The target is an archaeal dihydroneopterin aldolase, an enzyme of pterin cofactor biosynthesis. The site spans one face of a helix and the neighbouring β-strands, and the binder is a nanobody, numbered sequentially rather than by an antibody scheme. All structures and effects here come from computation, not experiment.

Target sequence: MPTEREAAAFEAGIKLGALYHQFVGSPVSAETAESLEVAMEESISLQPFVRSVSVEIDRQMLGRNVFGYGELAGKMLRAEVEIDRHGARVRARLEYDPQADYPLMSLLD

Starting nanobody: QVQLQESGGGLVQPGGSLRLSCAASGSLSSSTWVGWYRQPPGKQREWVATINPRGLTNYADSVKGRFAISRDNAKNTVYLQMNDLKPEDTAVYYCNAPDEDPESWGQGTQVTVSS

This is the structural model for those sequences.
């Protein structure tokens, strides 16, 4: 049987994975980035065990095609979630690691 | 590093109101959220409410509709407005942010709801 903390960590992984894979590829511009951040936070906050979520899109990394927008990429995302599952509290982070060139998902303390 | 200090607790009659404050020593913009927690007498600490930097709020079912969390970034302060207080709301109330060690809670502020 997994511990309550192991189960909470699994939930944290699910939530960050959902945040990443459901939204990466979305059209985005400097003008729409805040609305997209709101949508991501509200969508993840609906899900079980989520106590808090924060999402930030790095505006400096936004590209612009001939129509004035780019596509959301994983390296642009910084997110944190807090899961509380049956009293076990876990924090997790999505953040781009420039040395690995990878949007890394990790557990926090 | 953000350090948090709770205040505003006290003795109040059932149905009354209190506003708790959580003052930060540093900028709250470096924190991803602030949460209010409470420890009723003889019970484990339980979550009450959270607010993220954008102002998105989330509440425990037991306090929805009665409590409101808010933030004032100019004052680096998060508030918990508690209305329609009930005896079961009696507890020591704590605020916490991600940069704090979860095992390193302050003294909190006592809220007592009694006639």

The target's helix presents E34, E37, V38, E41 and S45. Its strands contribute R51 through V55, E80 through E82, and R89, R91 and R93. At the start, the binder's CDR2 lies along the helix and adjacent strand, W33 of CDR1 rests across the strands, and P98 of CDR3 meets target R91.

The first step is R54→H in CDR2. Predicted affinity goes up sharply. The arginine forms salt bridges with target E37 and E41 and a hydrogen bond to the V55 backbone. Histidine gives these up but hydrogen-bonds to both glutamates and extends the packing to target E34. Elsewhere, binder W33 gains contact with target V53 and binder T50 bonds to target S52, while hydrogen bonds to target E82 and R89 disappear. A compact polar ring may suit this helix better than a long cation. This variant becomes the running best.

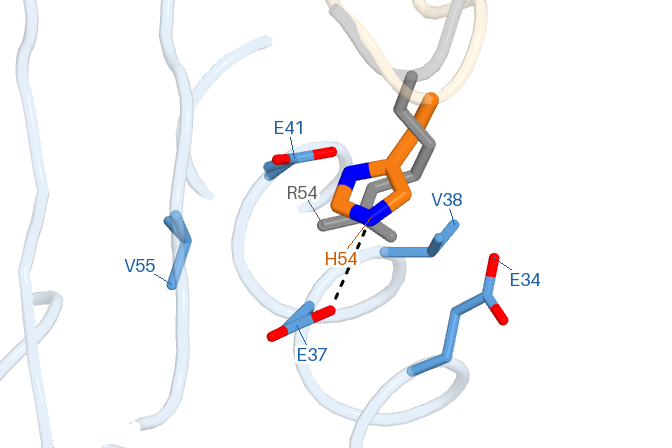
R54→H beside target E34, E37, V38, E41 and V55, with the old side chain gray, the new one orange and target residues blue. Only one of the repeated predictions is pictured each time, with dashes for its possible hydrogen bonds; a bond that most other predictions lack is treated as absent in the text.

Next come P98→W and E103→D, both in CDR3. Given this pair, the model expects diminished binding. Proline only grazes target R91, whereas tryptophan packs against E80 and R91 and bonds to R91 through its backbone. Neither acid at binder position 103 makes a lasting contact. The added contacts do not explain the decline, and neither mutation is kept.

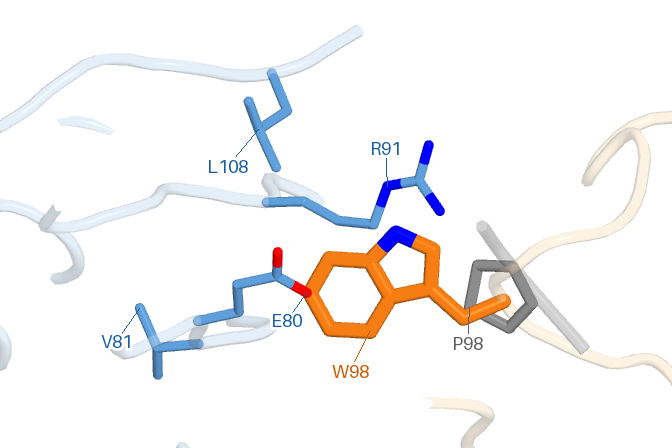
P98→W with target E80, V81, R91 and L108.

With P98→V, the predicted hold on the target loosens greatly. The model cannot place the binder reliably, although proline's only contact is a light one with target R91. Proline may matter more for shaping CDR3 than for touching the target.

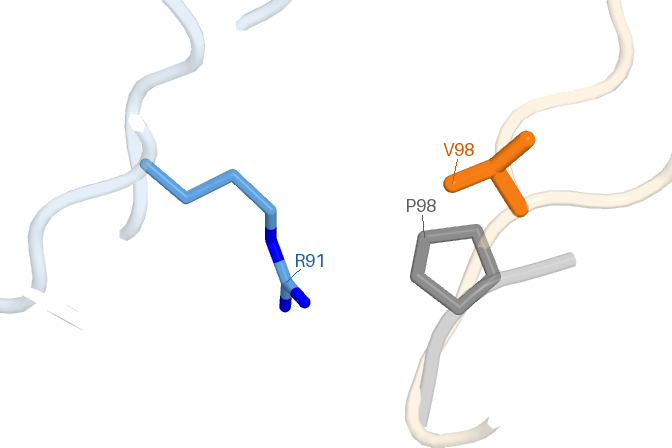
P98→V with target R91.

Predicted affinity for P53→V, in CDR2, goes far down. Proline just brushes target S54, and the valine variant has no dependable binding geometry. A greasy, β-branched residue may sit poorly in this turn.

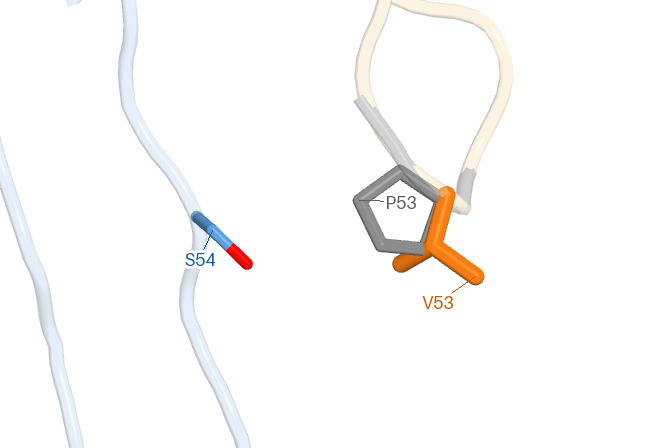
P53→V, laid onto the earlier pose, with target S54.

Given L56→G in CDR2, the model expects greatly diminished binding. Leucine lies against target E41, and with glycine the binder's placement becomes uncertain. Removing the side chain probably both uncovers the helix and makes the loop more flexible.

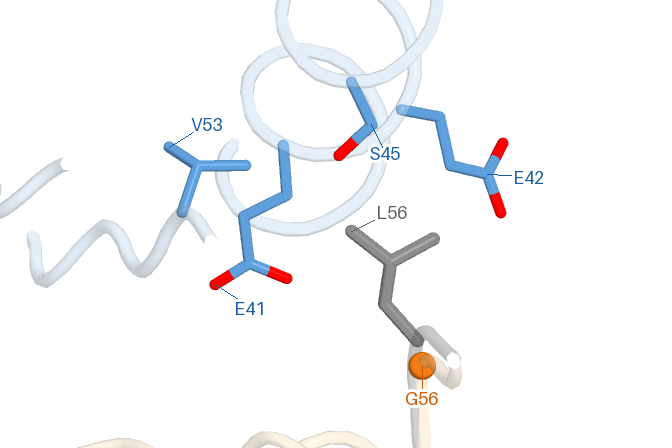
L56→G with target E41, E42, S45 and V53.

With T50→D in CDR2, the modelled hold loosens severely. Threonine hydrogen-bonds to target S52 and the R51 backbone, while the aspartate variant finds no convincing pose. A carboxylate cannot donate a hydrogen bond as the hydroxyl does, and its charge may be costly to bury.

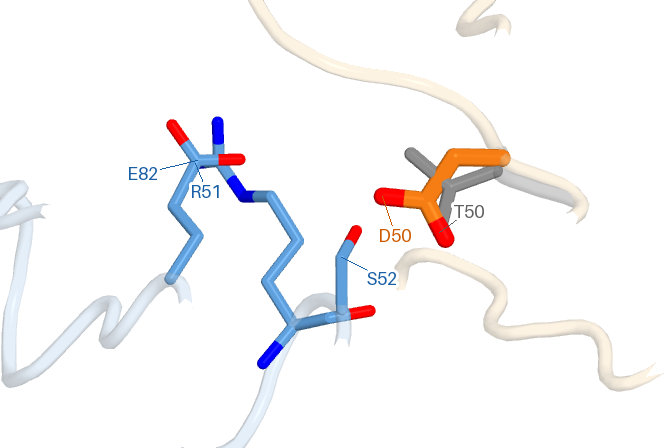
T50→D, laid onto the earlier pose, with target R51, S52 and E82.

Predicted affinity for P98→E in CDR3 goes down. In place of proline's slight contact with target R91, glutamate forms a salt bridge with R89 but also approaches the like charge of target E82. Repulsion may offset the bridge, though losses with all three replacements suggest that proline's backbone constraint matters.

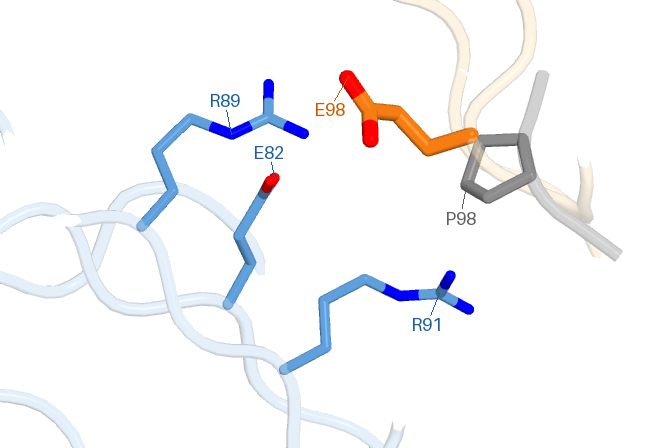
P98→E with target E82, R89 and R91.

Given N52→I in CDR2, expected binding is much diminished. The asparagine ties helix and strand together by hydrogen-bonding to target E41 and the V53 backbone. Isoleucine's side chain can do neither, which may be why no reliable complex emerges.

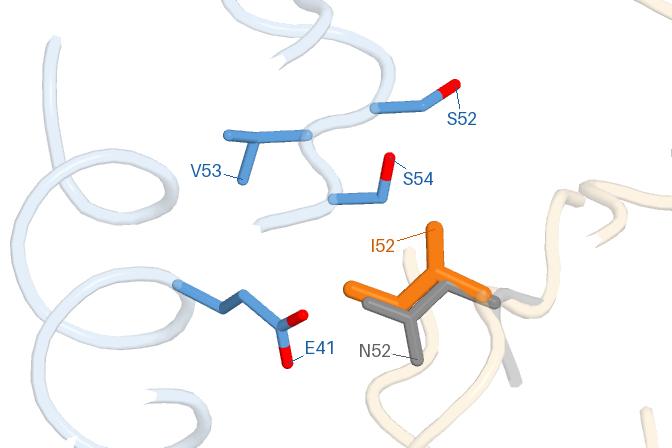
N52→I with target E41, S52, V53 and S54.

With D99→Y in CDR3, the predicted hold loosens. Aspartate hardly reaches target R91, while tyrosine packs on E80, bonds to S52 and makes a backbone bond to R93. Binder Y37 and E103 also gain polar contacts. However, binder W33 loses its packing on target E80 and V81, and binder T50 loses its bond to target S52. The new ring seems to compete with residues already serving that patch.

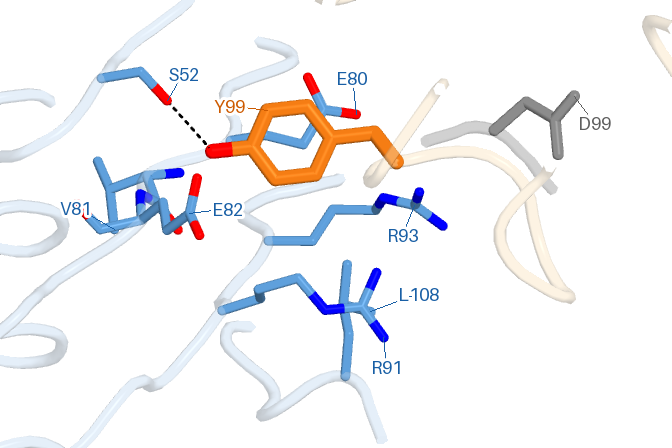
D99→Y with target S52, E80, V81, E82, R91 and R93.

The next step combines H54→Y and N58→Q in CDR2. Predicted affinity goes down steeply. Histidine fits against the target helix and asparagine bonds to the backbone of target V50 and R51, but the double variant has no trustworthy pose. Both replacements are larger, and either could be responsible. The R54→H design remains the running best.

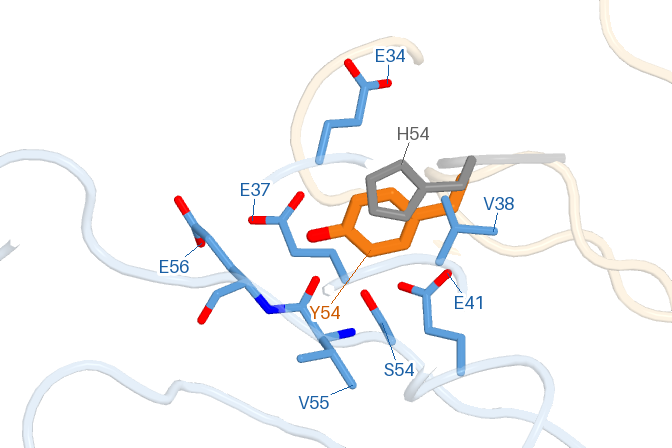
H54→Y, laid onto the earlier pose, with target E34, E37, V38 and E41.

Given P53→R in CDR2, the model expects improved binding. Where proline only brushes target S54, arginine forms a salt bridge with E37, bonds to the V55 backbone and packs against E56. Binder T32 also settles against target S54. Unlike valine, arginine can answer the acidic surroundings, and it recovers some of the contacts the original binder R54 made. The mutation joins the running best.

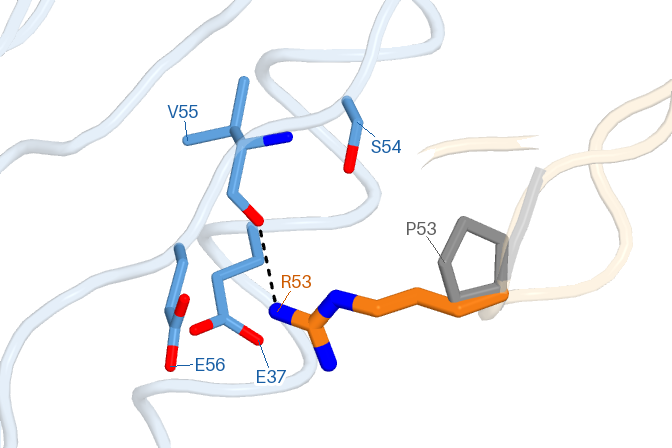
P53→R with target E37, S54, V55 and E56.

With N58→I in CDR2, the modelled hold loosens. Isoleucine packs against target S45, R51 and S52 but gives up asparagine's hydrogen bonds to the V50 and R51 backbone. Nonpolar contact appears to be a poor trade for satisfying those backbone groups.

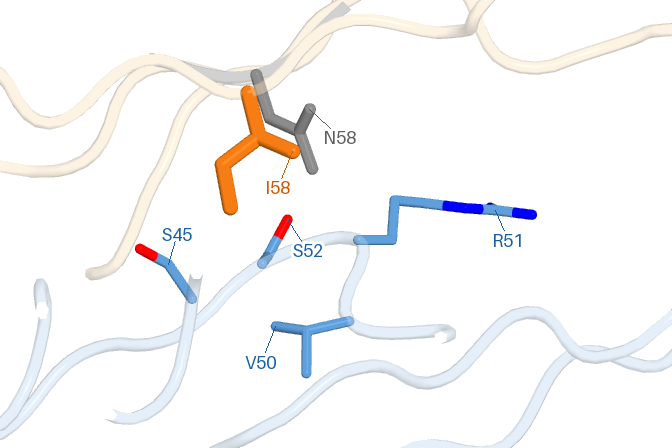
N58→I with target S45, V50, R51 and S52.

Predicted affinity for N58→V goes down a long way. Valine forfeits the same hydrogen bonds and touches only target R51. Having less packing to offer in compensation may explain the larger drop.

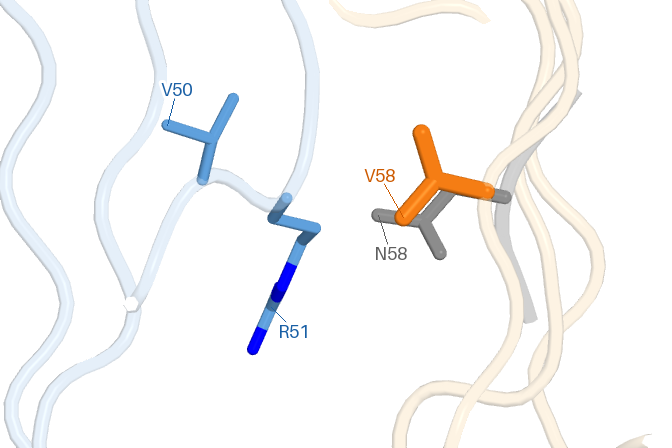
N58→V with target V50 and R51.

Given N58→R, expected binding is diminished. Arginine keeps a bond to the target V50 backbone, and it packs on S45 and bonds to its backbone, but the bond to R51 is gone. Asparagine's short amide seems the best match for this stretch of backbone, and it stays.

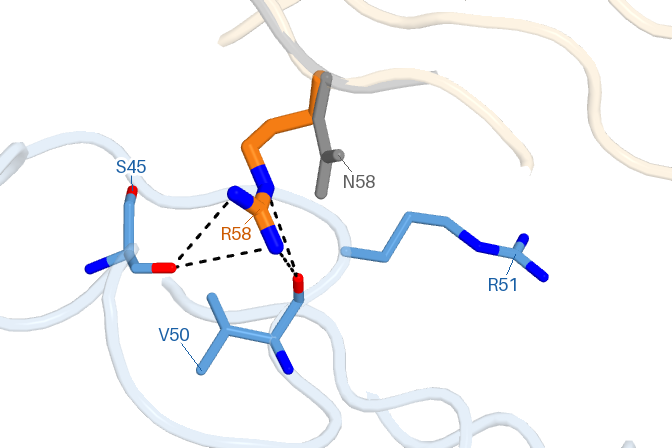
N58→R with target S45, V50 and R51.

With R53→S in CDR2 and P102→D in CDR3, the predicted hold tightens. Serine surrenders arginine's contacts with target E37, V55 and E56 and only skims S54. Proline 102 has no lasting contact, whereas the aspartate bonds through its backbone to target R91. Binder E100 gains a backbone bond to target R93, binder D101 a salt bridge to the same arginine, and binder Y37 a bond to target R89. The acidic loop plausibly settles onto the target's arginines, but neither mutation is tested alone, so the credit cannot be divided. Both enter the running best.

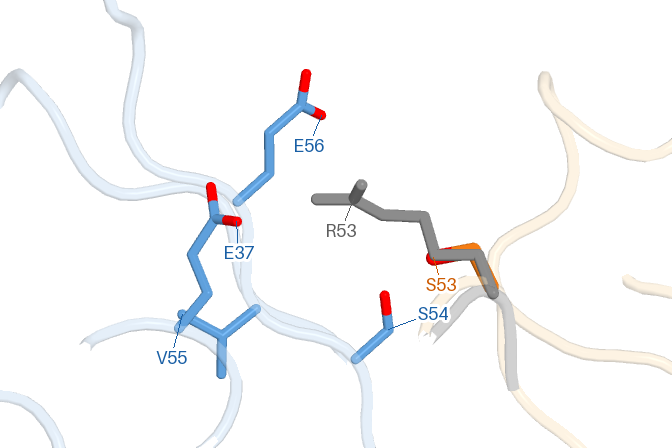
R53→S with target E37, S54, V55 and E56.

Predicted affinity for E100→Y with D101→E, both in CDR3, goes far down. Tyrosine loses glutamate's backbone bond to target R93 and finds no steady partner. The longer acid at 101 loses the R93 salt bridge and scarcely meets R91. The bonds from binder Y37 to target R89 and binder D102 to target R91 also vanish. The loop apparently needs precise placement as well as charge, though the two effects cannot be separated.

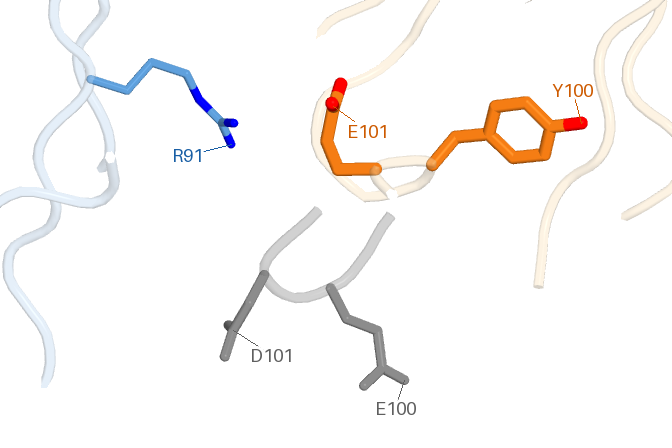
D101→E and E100→Y, with the old binder laid onto the new pose, near target R91.

Given W33→N in CDR1, the model expects much diminished binding. Tryptophan covers target S52 through S54 and E80 through E82, while asparagine offers only a hydrogen bond to S54. The binder shifts, and its Y37, T50 and N58 lose bonds to target R89, S52 and V50, despite some new contacts with target S45 and S52. The broad indole probably anchors the whole pose.

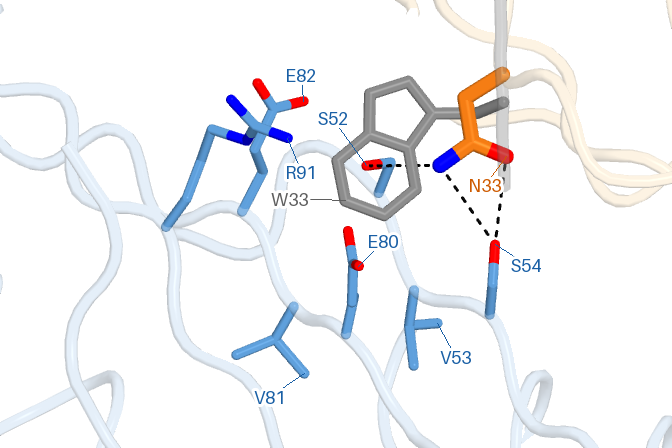
W33→N with target S52, V53, S54, E80, V81 and E82.

With T32→Y in CDR1, the predicted hold loosens markedly. Tyrosine keeps threonine's packing on target S54, adds R78 and E80, and hydrogen-bonds to R78. Binder T50 regains a bond to the target R51 backbone, but binder E100 and D101 let go of target R93, and binder Y37 releases target R89. The bulkier residue may buy local contact at the expense of the arginine patch.

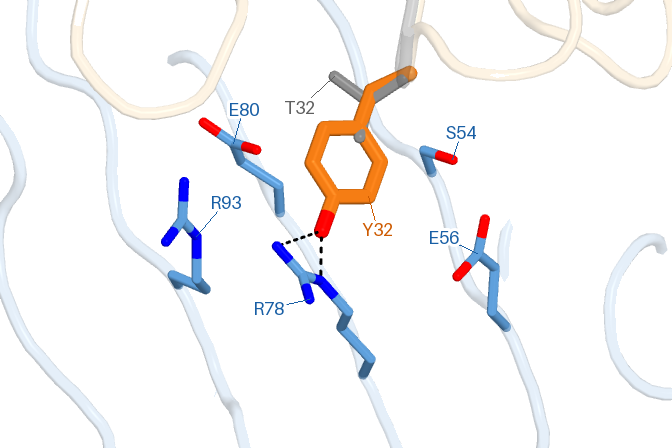
T32→Y with target S54, E56, R78, E80 and R93.

Predicted affinity for N52→Y in CDR2 goes down sharply. Asparagine's bonds to target E41 and the V53 backbone give way to a complex the model cannot settle on. Together with the isoleucine result, this suggests that the position needs a small polar side chain.

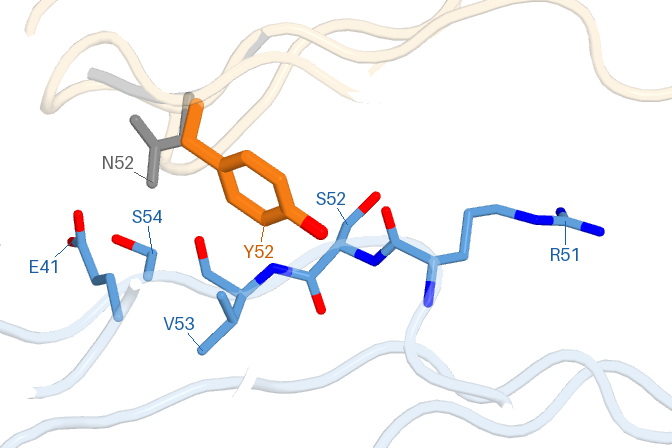
N52→Y, laid onto the earlier pose, with target E41, R51, S52, V53 and S54.

The overall best carries P53→S, R54→H and P102→D relative to the start. Its interface is modelled with confidence, and it is predicted to bind far better than the starting nanobody.

Final nanobody: QVQLQESGGGLVQPGGSLRLSCAASGSLSSSTWVGWYRQPPGKQREWVATINSHGLTNYADSVKGRFAISRDNAKNTVYLQMNDLKPEDTAVYYCNAPDEDDESWGQGTQVTVSS

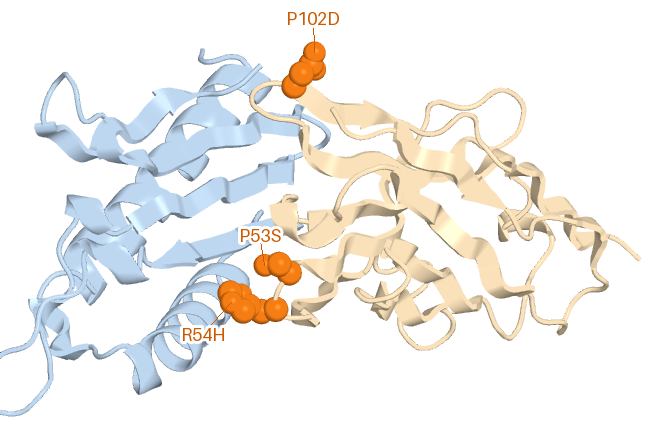
The final complex, with the target pale blue, the binder pale orange and side chains that differ from the start as orange spheres.

The predictions favor a binder with a broad aromatic anchor, W33, across the target's strands and a compact polar ring, H54, against target E37 and E41, with binder L56 packing alongside. Short hydrogen-bonding side chains at binder T50, N52 and N58 should follow the target from V50 to V53. Binder position 53 accommodates arginine, or serine in the company of D102. In CDR3, the predictions favor keeping P98 and D99, followed by an acidic run in which E100 and D101 engage target R93, D102 meets R91 and E103 pairs with R89.

They disfavor stripping the side chains from binder W33 or L56, placing an acid at binder position 50, and putting hydrophobic residues at 52, 53 or 58. Large aromatics at binder positions 32 and 99 are also best avoided, since their new contacts come with the loss of established ones.